# Antibody recognition of a sigma-70 region 4 protein

The target was an RNA polymerase sigma-70 region 4 domain-containing protein from Mycobacteriaceae.

Target sequence: MGRMRVAEAMAGLPEAHRAVLNRAYYLGWTTGKIAEDLGIAEVTVKSRLHDALHRLKLTLAATGCDTAPGT

Starting antibody Fv, each chain numbered sequentially: VH: QVQLVQSGAEVKKPGASVKVSCKAFGYSFTFFRMHWVRQAPGQGLEWVGWINPDIGETNYAQKFQGRVTMTRDTSISTAYMELSRLRSDDTAVYYCARLDIILNAFDIWGQGTMVTVSS VL: DIQMTQSPSSVSASVGDRVTIACRASESVGNKLNWYQQRPGKAPQLLIYAASSLQSGVPSRFSGSGSGTDFTLTINSLQPEDFATYYCQQNEEEPVTFGGGTKLEIK

Folding the sequences together gives this model.
């Protein structure tokens, strides 16, 4: 199977990016709750999530892994 | 562009099951939870639950626990919601909606699937 | 569970009017309050997230305010295309809950 899971792609992210993405996506926490838990500003949580998702998109594109149809 | 396309309308008898599909286009399907929300005719919006398409984990509203099953097929970027032991008050439009984890909001909705339960 | 109460349930207004819609949560949701517009026969569409942030592509005549338990959606200079039902929705905790809706009718 040529598909890469999100969890596998996360291994290439900086620890700070993995921390916010794991809490948002796998734990389902809001950005406010993540900010409280990590002791950082909510705007920082949002910027890290944005960068993390961007990096994951690039990683999946580079490996030829699955994306939604119409890409 | 980014969109969610759902399967066509269904007419079912009480006691039957229905399986609604929701196909994602234009984004990485496994990066976002998929939620399901229903709306009975002339009524408001009611949350059914979500699926994490990467790992298949689900969470259902208590009202639907035991009757709803959410699944996905990542190879075709499609989420499914199956509702069993249908009754007339399950008549509704069923929507899939993508949760944007930065916005904490449903930024993309499917067009809806009408499920009518009648004898 | 957090219950969301909207008022009024319906409102009639003229093109050009200013309309406000209220939403109250049974317990604090911080700023995790979203507004959706649903035109007749269509799926809901996101208007406002995080209580006051305007979604991309939404006209500036829409604005949101509030925090905690009391929120408002304001439409300035009402347009014919704003004929729709509006829902608030909290995403502070599961289960996700919606207000009962406010139907806006244009005279």
């Amino acid at each position: 199977m040529g598909r890469m899971r999100v969890a596998e792609a996360m291994a290439g992210l900086p620890e700070a990016h993995r921390a916010v993405l794991n809490r948002a996506y796998y734990l389902g926490w809001t950005t406010g709750k993540i900010a409280e838990d990590l002791g950082i500003a909510e705007v920082t949580v949002k910027s890290r999530l944005h960068d993390a998702l961007h990096r994951l998109k690039l990683t999946l594109a580079a490996t030829g892994c699955d994306t939604a149809p119409g890409t | 562009q980014v969109q969610l396309v759902q399967s066509g309308a269904e007419v079912k008898k009480p006691g039957a099951s229905v399986k609604v599909s929701c196909k994602a286009f234009g984004y990485s399907f496994t990066f976002f939870r998929m939620h399901w929300v229903r709306q009975a005719p002339g009524q408001g919006l009611e949350w059914v639950g979500w699926i994490n398409p990467d790992i298949g984990e689900t969470n259902y509203a208590q009202k639907f626990q035991g009757r709803v099953t959410m699944t996905r097929d990542t190879s075709i970027s499609t989420a499914y919601m199956e509702l069993s032991r249908l009754r007339s008050d399950d008549t509704a439009v069923y929507y899939c909606a993508r949760l944007d984890i930065i916005l904490n909001a449903f930024d993309i909705w499917g067009q809806g699937t009408m499920v009518t339960v009648s004898s | 569970d957090i219950q969301m109460t909207q008022s009024p349930s319906s409102v009639s207004a003229s093109v050009g009017d200013r309309v406000t819609i209220a939403c109250r949560a049974s317990e604090s949701v911080g700023n995790k309050l979203n507004w959706y517009q649903q035109r007749p026969g269509k799926a809901p569409q996101l208007l406002i997230y995080a209580a006051s942030s305007l979604q991309s592509g939404v006209p500036s005549r829409f604005s949101g305010s509030g925090s905690g338990t009391d929120f408002t959606l304001t439409i300035n200079s009402l347009q014919p295309e704003d004929f729709a039902t509006y829902y608030c929705q909290q995403n502070e905790e599961e289960p996700v809950t919606f207000g009962g809706g406010t139907k806006l009718e244009i005279k």

Every structure and binding outcome here was computed rather than measured.

## The heavy-chain loops and light position 32

After heavy R33Y/D54N, the antibody was predicted to bind more loosely than the starting design. Heavy Arg33 had hydrogen-bonded to the backbone of target Tyr25 and Tyr26, and heavy Asp54 to target Tyr26 and the Val6 backbone. The variant could not be placed reliably, so the fate of those bonds was unknown, and neither mutation was kept.

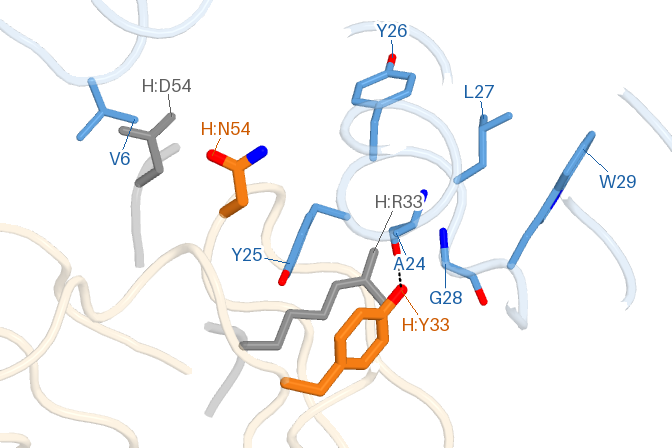
Heavy R33Y/D54N near target Val6, Tyr25 and Tyr26, with old side chains gray, new ones orange and target residues blue. The close-ups each come from a single predicted structure, whose polar contacts are dashed; the description keeps to bonds found in a majority of the models.

In a word, the prediction for heavy I101V/N104V was worse. Heavy Ile101 had rested against target Ala24 and Leu53, while heavy Asn104 had hydrogen-bonded to target Thr31. Valine shortened the first side chain and removed the amide of the second. Either loss may have mattered, but no dependable structure emerged.

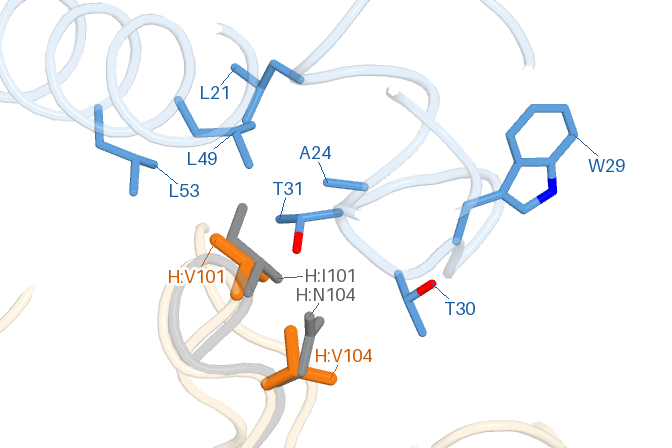
Heavy I101V/N104V laid onto the earlier pose, near target Ala24, Thr30, Thr31 and Leu53.

Against the starting design, heavy E57F with light K32N was computed to be negative for binding. Heavy Glu57 had only grazed target Tyr26, whereas light Lys32 had formed a hydrogen bond with target Thr31 and a salt bridge with Glu42. The new binding geometry was uncertain, and the effects of the two mutations could not be separated.

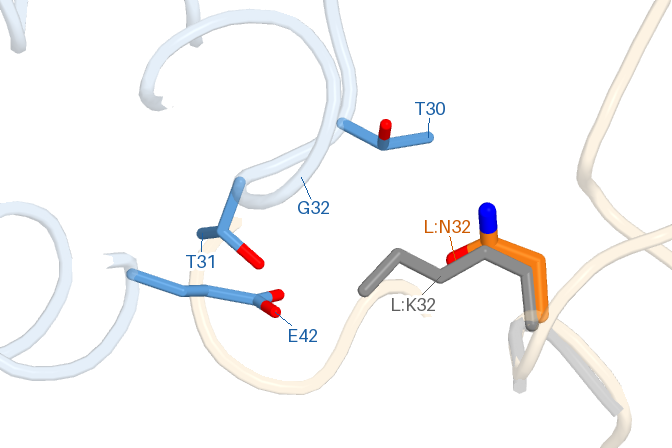
Light K32N laid onto the earlier pose, near target Thr30, Thr31 and Glu42.

Carrying heavy N52Y/D54W, the modelled complex appeared less stable than the start, still the best design so far. Heavy Asn52 had hydrogen-bonded to target Tyr25, and heavy Asp54 had lain against target Val6 and Tyr25. Two large aromatic groups may have crowded this patch, though no trustworthy model was available to show it.

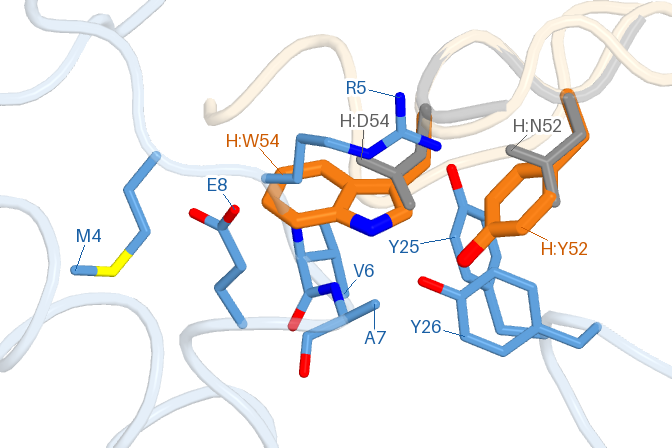
Heavy N52Y/D54W laid onto the earlier pose, near target Val6, Tyr25 and Tyr26.

## The first loop of each chain

Introducing heavy S28T/F31L raised the predicted affinity, and both mutations were carried forward. Heavy Leu31 kept the phenylalanine's contacts with target Val6, Leu56, Lys57 and Leu60 and also reached Leu53. Heavy position 28 stayed peripheral, brushing target Lys57 and Leu60 instead of Thr67 and Ala68. A branched aliphatic side chain may have fitted this largely nonpolar surface better than a flat ring, but neither mutation was tested alone.

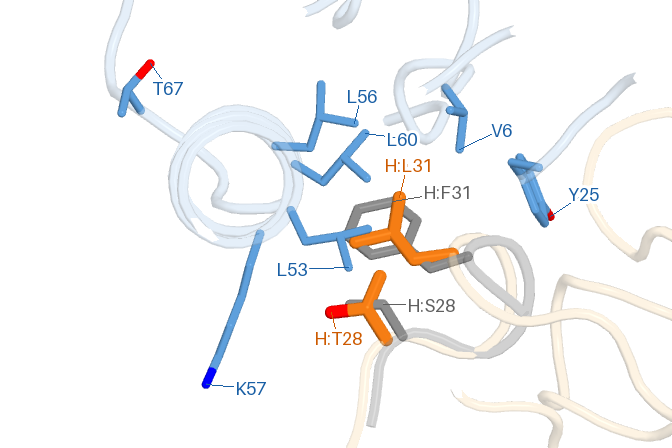
Heavy S28T/F31L near target Val6, Leu53, Leu56, Lys57 and Leu60.

After light K32R, binding was expected to be looser than in the best design so far. Arginine preserved the salt bridge with target Glu42 but gave up the lysine's contact with Thr30 and hydrogen bond to Thr31. Heavy Asn104 also lost a hydrogen bond to target Thr31. Since the charge was unchanged, the bulkier guanidinium group probably fitted poorly beside the threonines.

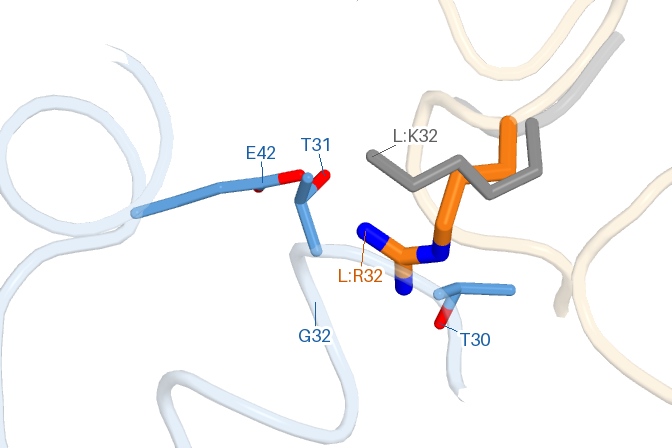
Light K32R near target Thr30, Thr31 and Glu42.

## The target's tyrosine pair and its surroundings

The computed verdict on heavy N52L was far better, and this became the best design so far. Leucine gave up the asparagine's hydrogen bond to target Tyr25 and lay against both Tyr25 and Tyr26, suggesting that the rings favored a nonpolar partner. Nearby, heavy Asp54 exchanged its hydrogen bond to target Tyr26 for a salt bridge and a backbone hydrogen bond with Arg3, which may have contributed. The gain came even though heavy Leu31 lost contact with target Leu53 and heavy Arg72 now sat near the like-charged target Arg3.

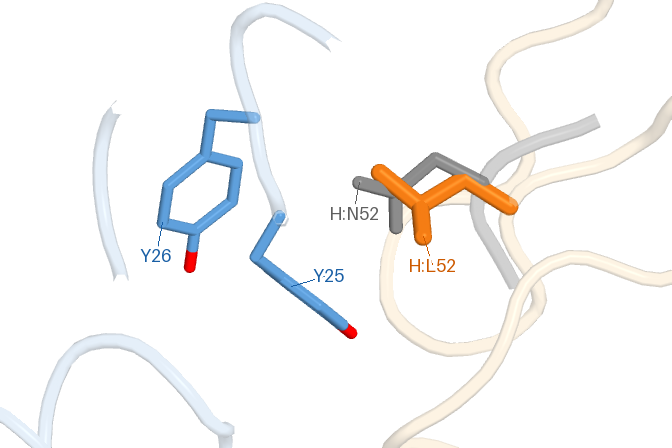
Heavy N52L beside target Tyr25 and Tyr26.

Compared with that design, heavy L31Y/P53D was computed to be strongly negative for binding. Heavy Leu31 had occupied the patch around target Val6, Leu56 and Leu60, while heavy Pro53 had scarcely reached target Arg3. No reliable arrangement was found for the variant. A bulky, hydroxyl-bearing ring may have suited the patch poorly, or removing proline may have loosened the loop.

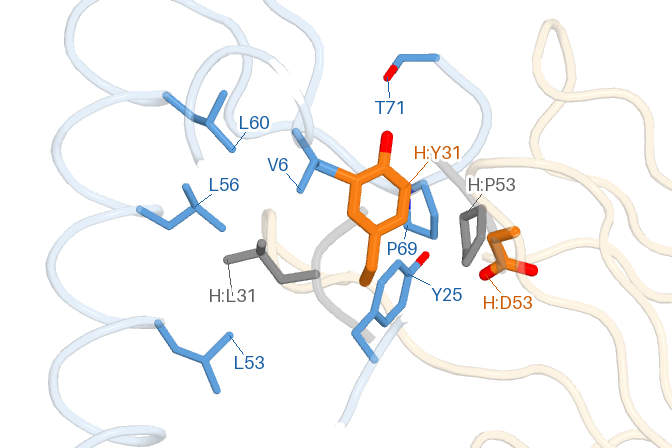
Heavy L31Y/P53D near target Val6, Tyr25, Leu56 and Leu60.

With heavy L52Y/I101L, the predicted complex appeared far less stable than the best design so far. The mutations altered the partners of target Tyr25 and Tyr26 and of target Ala24 and Leu53, and the new contacts could not be established. Tyrosine at heavy position 52 had now appeared in two unfavorable pairs, which was consistent with a size limit but did not prove one.

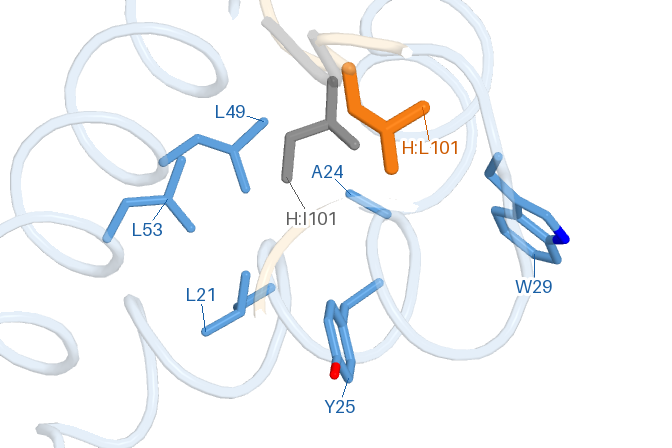
Heavy I101L laid onto the earlier pose, near target Leu21, Ala24 and Leu53.

## The target's amino-terminal segment

Introducing heavy D54P/I55R sharply lowered the predicted affinity. Heavy Asp54 had paired with target Arg3 and hydrogen-bonded to the Val6 backbone. Proline, lacking both a charge and a backbone NH, merely touched target Tyr26, as did heavy Arg55 in place of isoleucine. The antibody shifted, and although it made new contacts with target Tyr25 and Gly28, heavy Thr30 lost its hydrogen bond to target Tyr25 and heavy Leu31 left target Val6 and Lys57. The pair seemed to have removed an anchor.

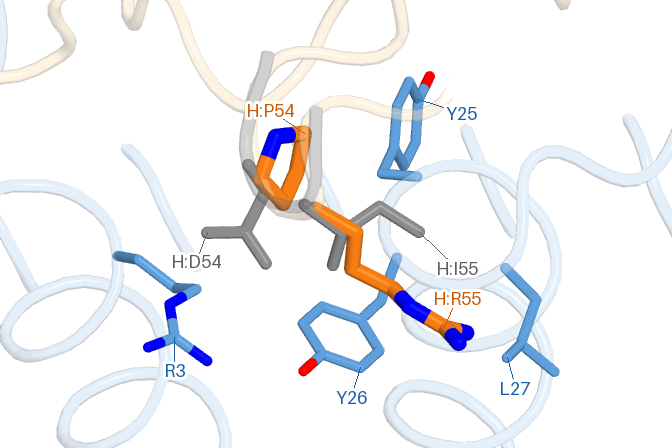
Heavy D54P/I55R near target Arg3, Tyr25 and Tyr26, with the old binder laid onto the new pose.

For heavy D54E/N104Y, the prediction came down to one word: worse. Heavy Glu54 kept most of the aspartate's contacts and added a salt bridge with target Arg5. Heavy Tyr104 retained the asparagine's contact with target Thr30, reached Trp29 and hydrogen-bonded to the Gly28 backbone. Heavy Thr74 lost its contact with target Arg3, but the contacts did not readily explain the decline.

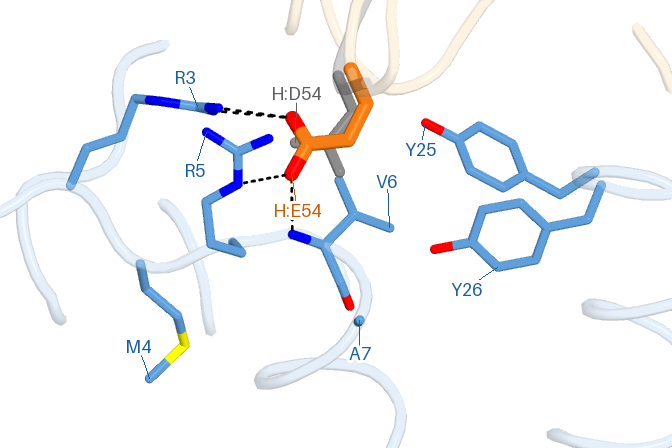
Heavy D54E near target Arg3, Arg5 and Val6.

## The helical face from target Lys46 to Leu60

Against the best design so far, heavy L31H was computed to be strongly unfavorable. Leucine had nestled among target Val6, Leu56, Lys57 and Leu60, whereas the histidine variant had no convincing placement. This single mutation gave more direct grounds to infer that the patch preferred an aliphatic side chain to a polar ring.

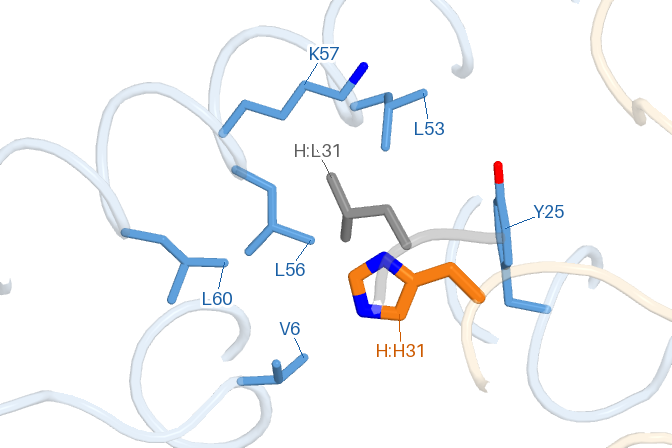
Heavy L31H near target Val6, Leu56, Lys57 and Leu60.

Carrying heavy I102E, the modelled complex appeared far less stable. Isoleucine had lain against target Lys46, Leu49 and His50, and the glutamate's position remained unresolved. Although a lysine and a histidine might seem to invite an acid, nonpolar packing probably mattered more here, and a carboxylate is costly to withdraw from water.

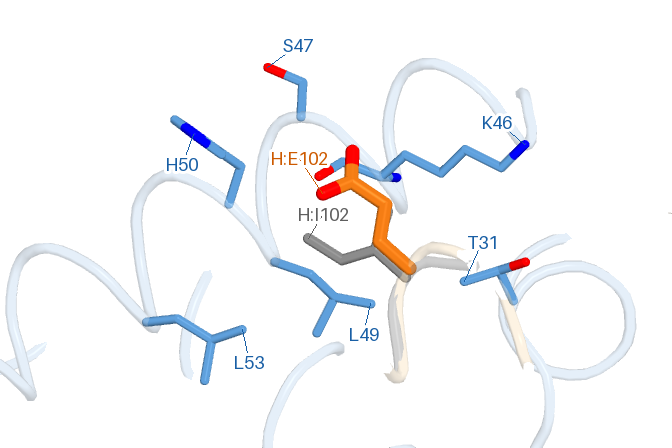
Heavy I102E laid onto the earlier pose, near target Lys46, Leu49 and His50.

## The charged edges of the interface

Introducing light K32E/N91H raised the predicted affinity, and both mutations were kept. Light Glu32 still touched target Thr30, but the lysine's salt bridge with target Glu42 gave way to two neighboring negative charges. Light His91, like the asparagine before it, only skimmed target Thr30. These contacts did not explain the gain, though they suggested that the salt bridge was dispensable.

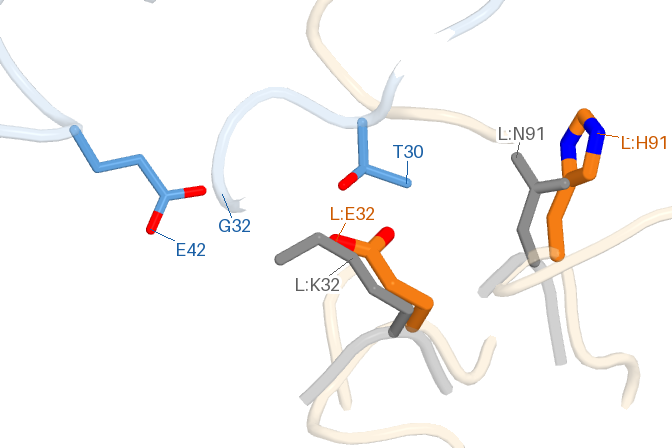
Light K32E/N91H near target Thr30, Gly32 and Glu42.

After heavy D54M, the antibody was predicted to bind more loosely than the best design so far. Methionine settled against target Val6, Tyr25 and Tyr26, with a backbone hydrogen bond to Tyr25, but lost the aspartate's salt bridge with Arg3 and hydrogen bonds to Arg3, Arg5 and Val6. Heavy Leu31 also left target Val6, and heavy Arg33 lost its bond to the target Tyr26 backbone. The added packing apparently could not replace the polar network.

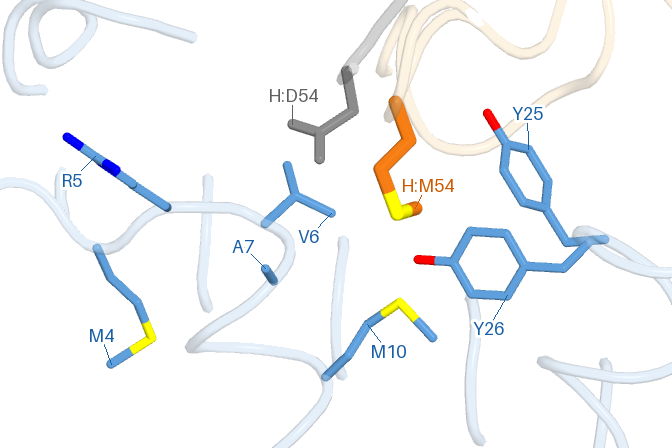
Heavy D54M near target Arg5, Val6, Tyr25 and Tyr26.

## The whole interface

The best design overall combined heavy S28T/F31L/N52L with light K32E/N91H. It was predicted to bind far better than the start, through a confidently modelled interface.

Final sequence: VH: QVQLVQSGAEVKKPGASVKVSCKAFGYTFTLFRMHWVRQAPGQGLEWVGWILPDIGETNYAQKFQGRVTMTRDTSISTAYMELSRLRSDDTAVYYCARLDIILNAFDIWGQGTMVTVSS VL: DIQMTQSPSSVSASVGDRVTIACRASESVGNELNWYQQRPGKAPQLLIYAASSLQSGVPSRFSGSGSGTDFTLTINSLQPEDFATYYCQQHEEEPVTFGGGTKLEIK

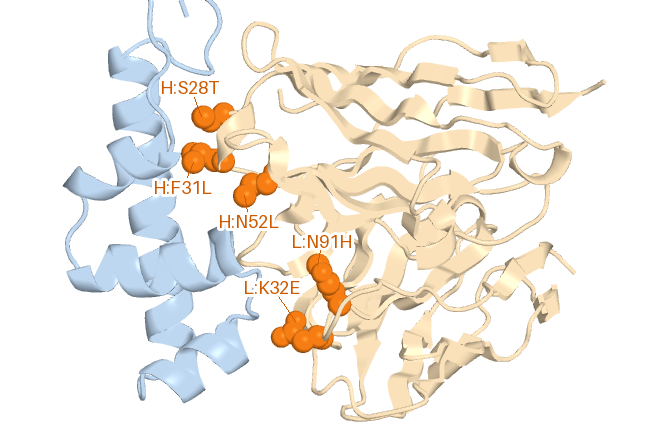
The final complex, with the target pale blue, the binder pale orange and side chains that differ from the start as orange spheres.

The predictions favored aliphatic side chains on the target's nonpolar surfaces: heavy Leu31 against target Val6, Leu56 and Leu60, heavy Leu52 against target Tyr25 and Tyr26, and heavy Ile102 against target Lys46, Leu49 and His50. Beside these, they favored heavy Asp54 as a short, acidic anchor for target Arg3 and the Val6 backbone. Heavy Arg33, which bonded to the tyrosines' backbone, and the packing residues heavy Ile55 and Ile101 also seemed worth keeping, though each was changed only in a pair. Light position 32 did not appear to need a positive charge, at least alongside light His91.

The predictions disfavored a polar ring at heavy 31, an acid at heavy 102, methionine at heavy 54 and arginine at light 32. Less directly, they argued against tyrosine at heavy 52 and the other replacements tried for heavy Asp54.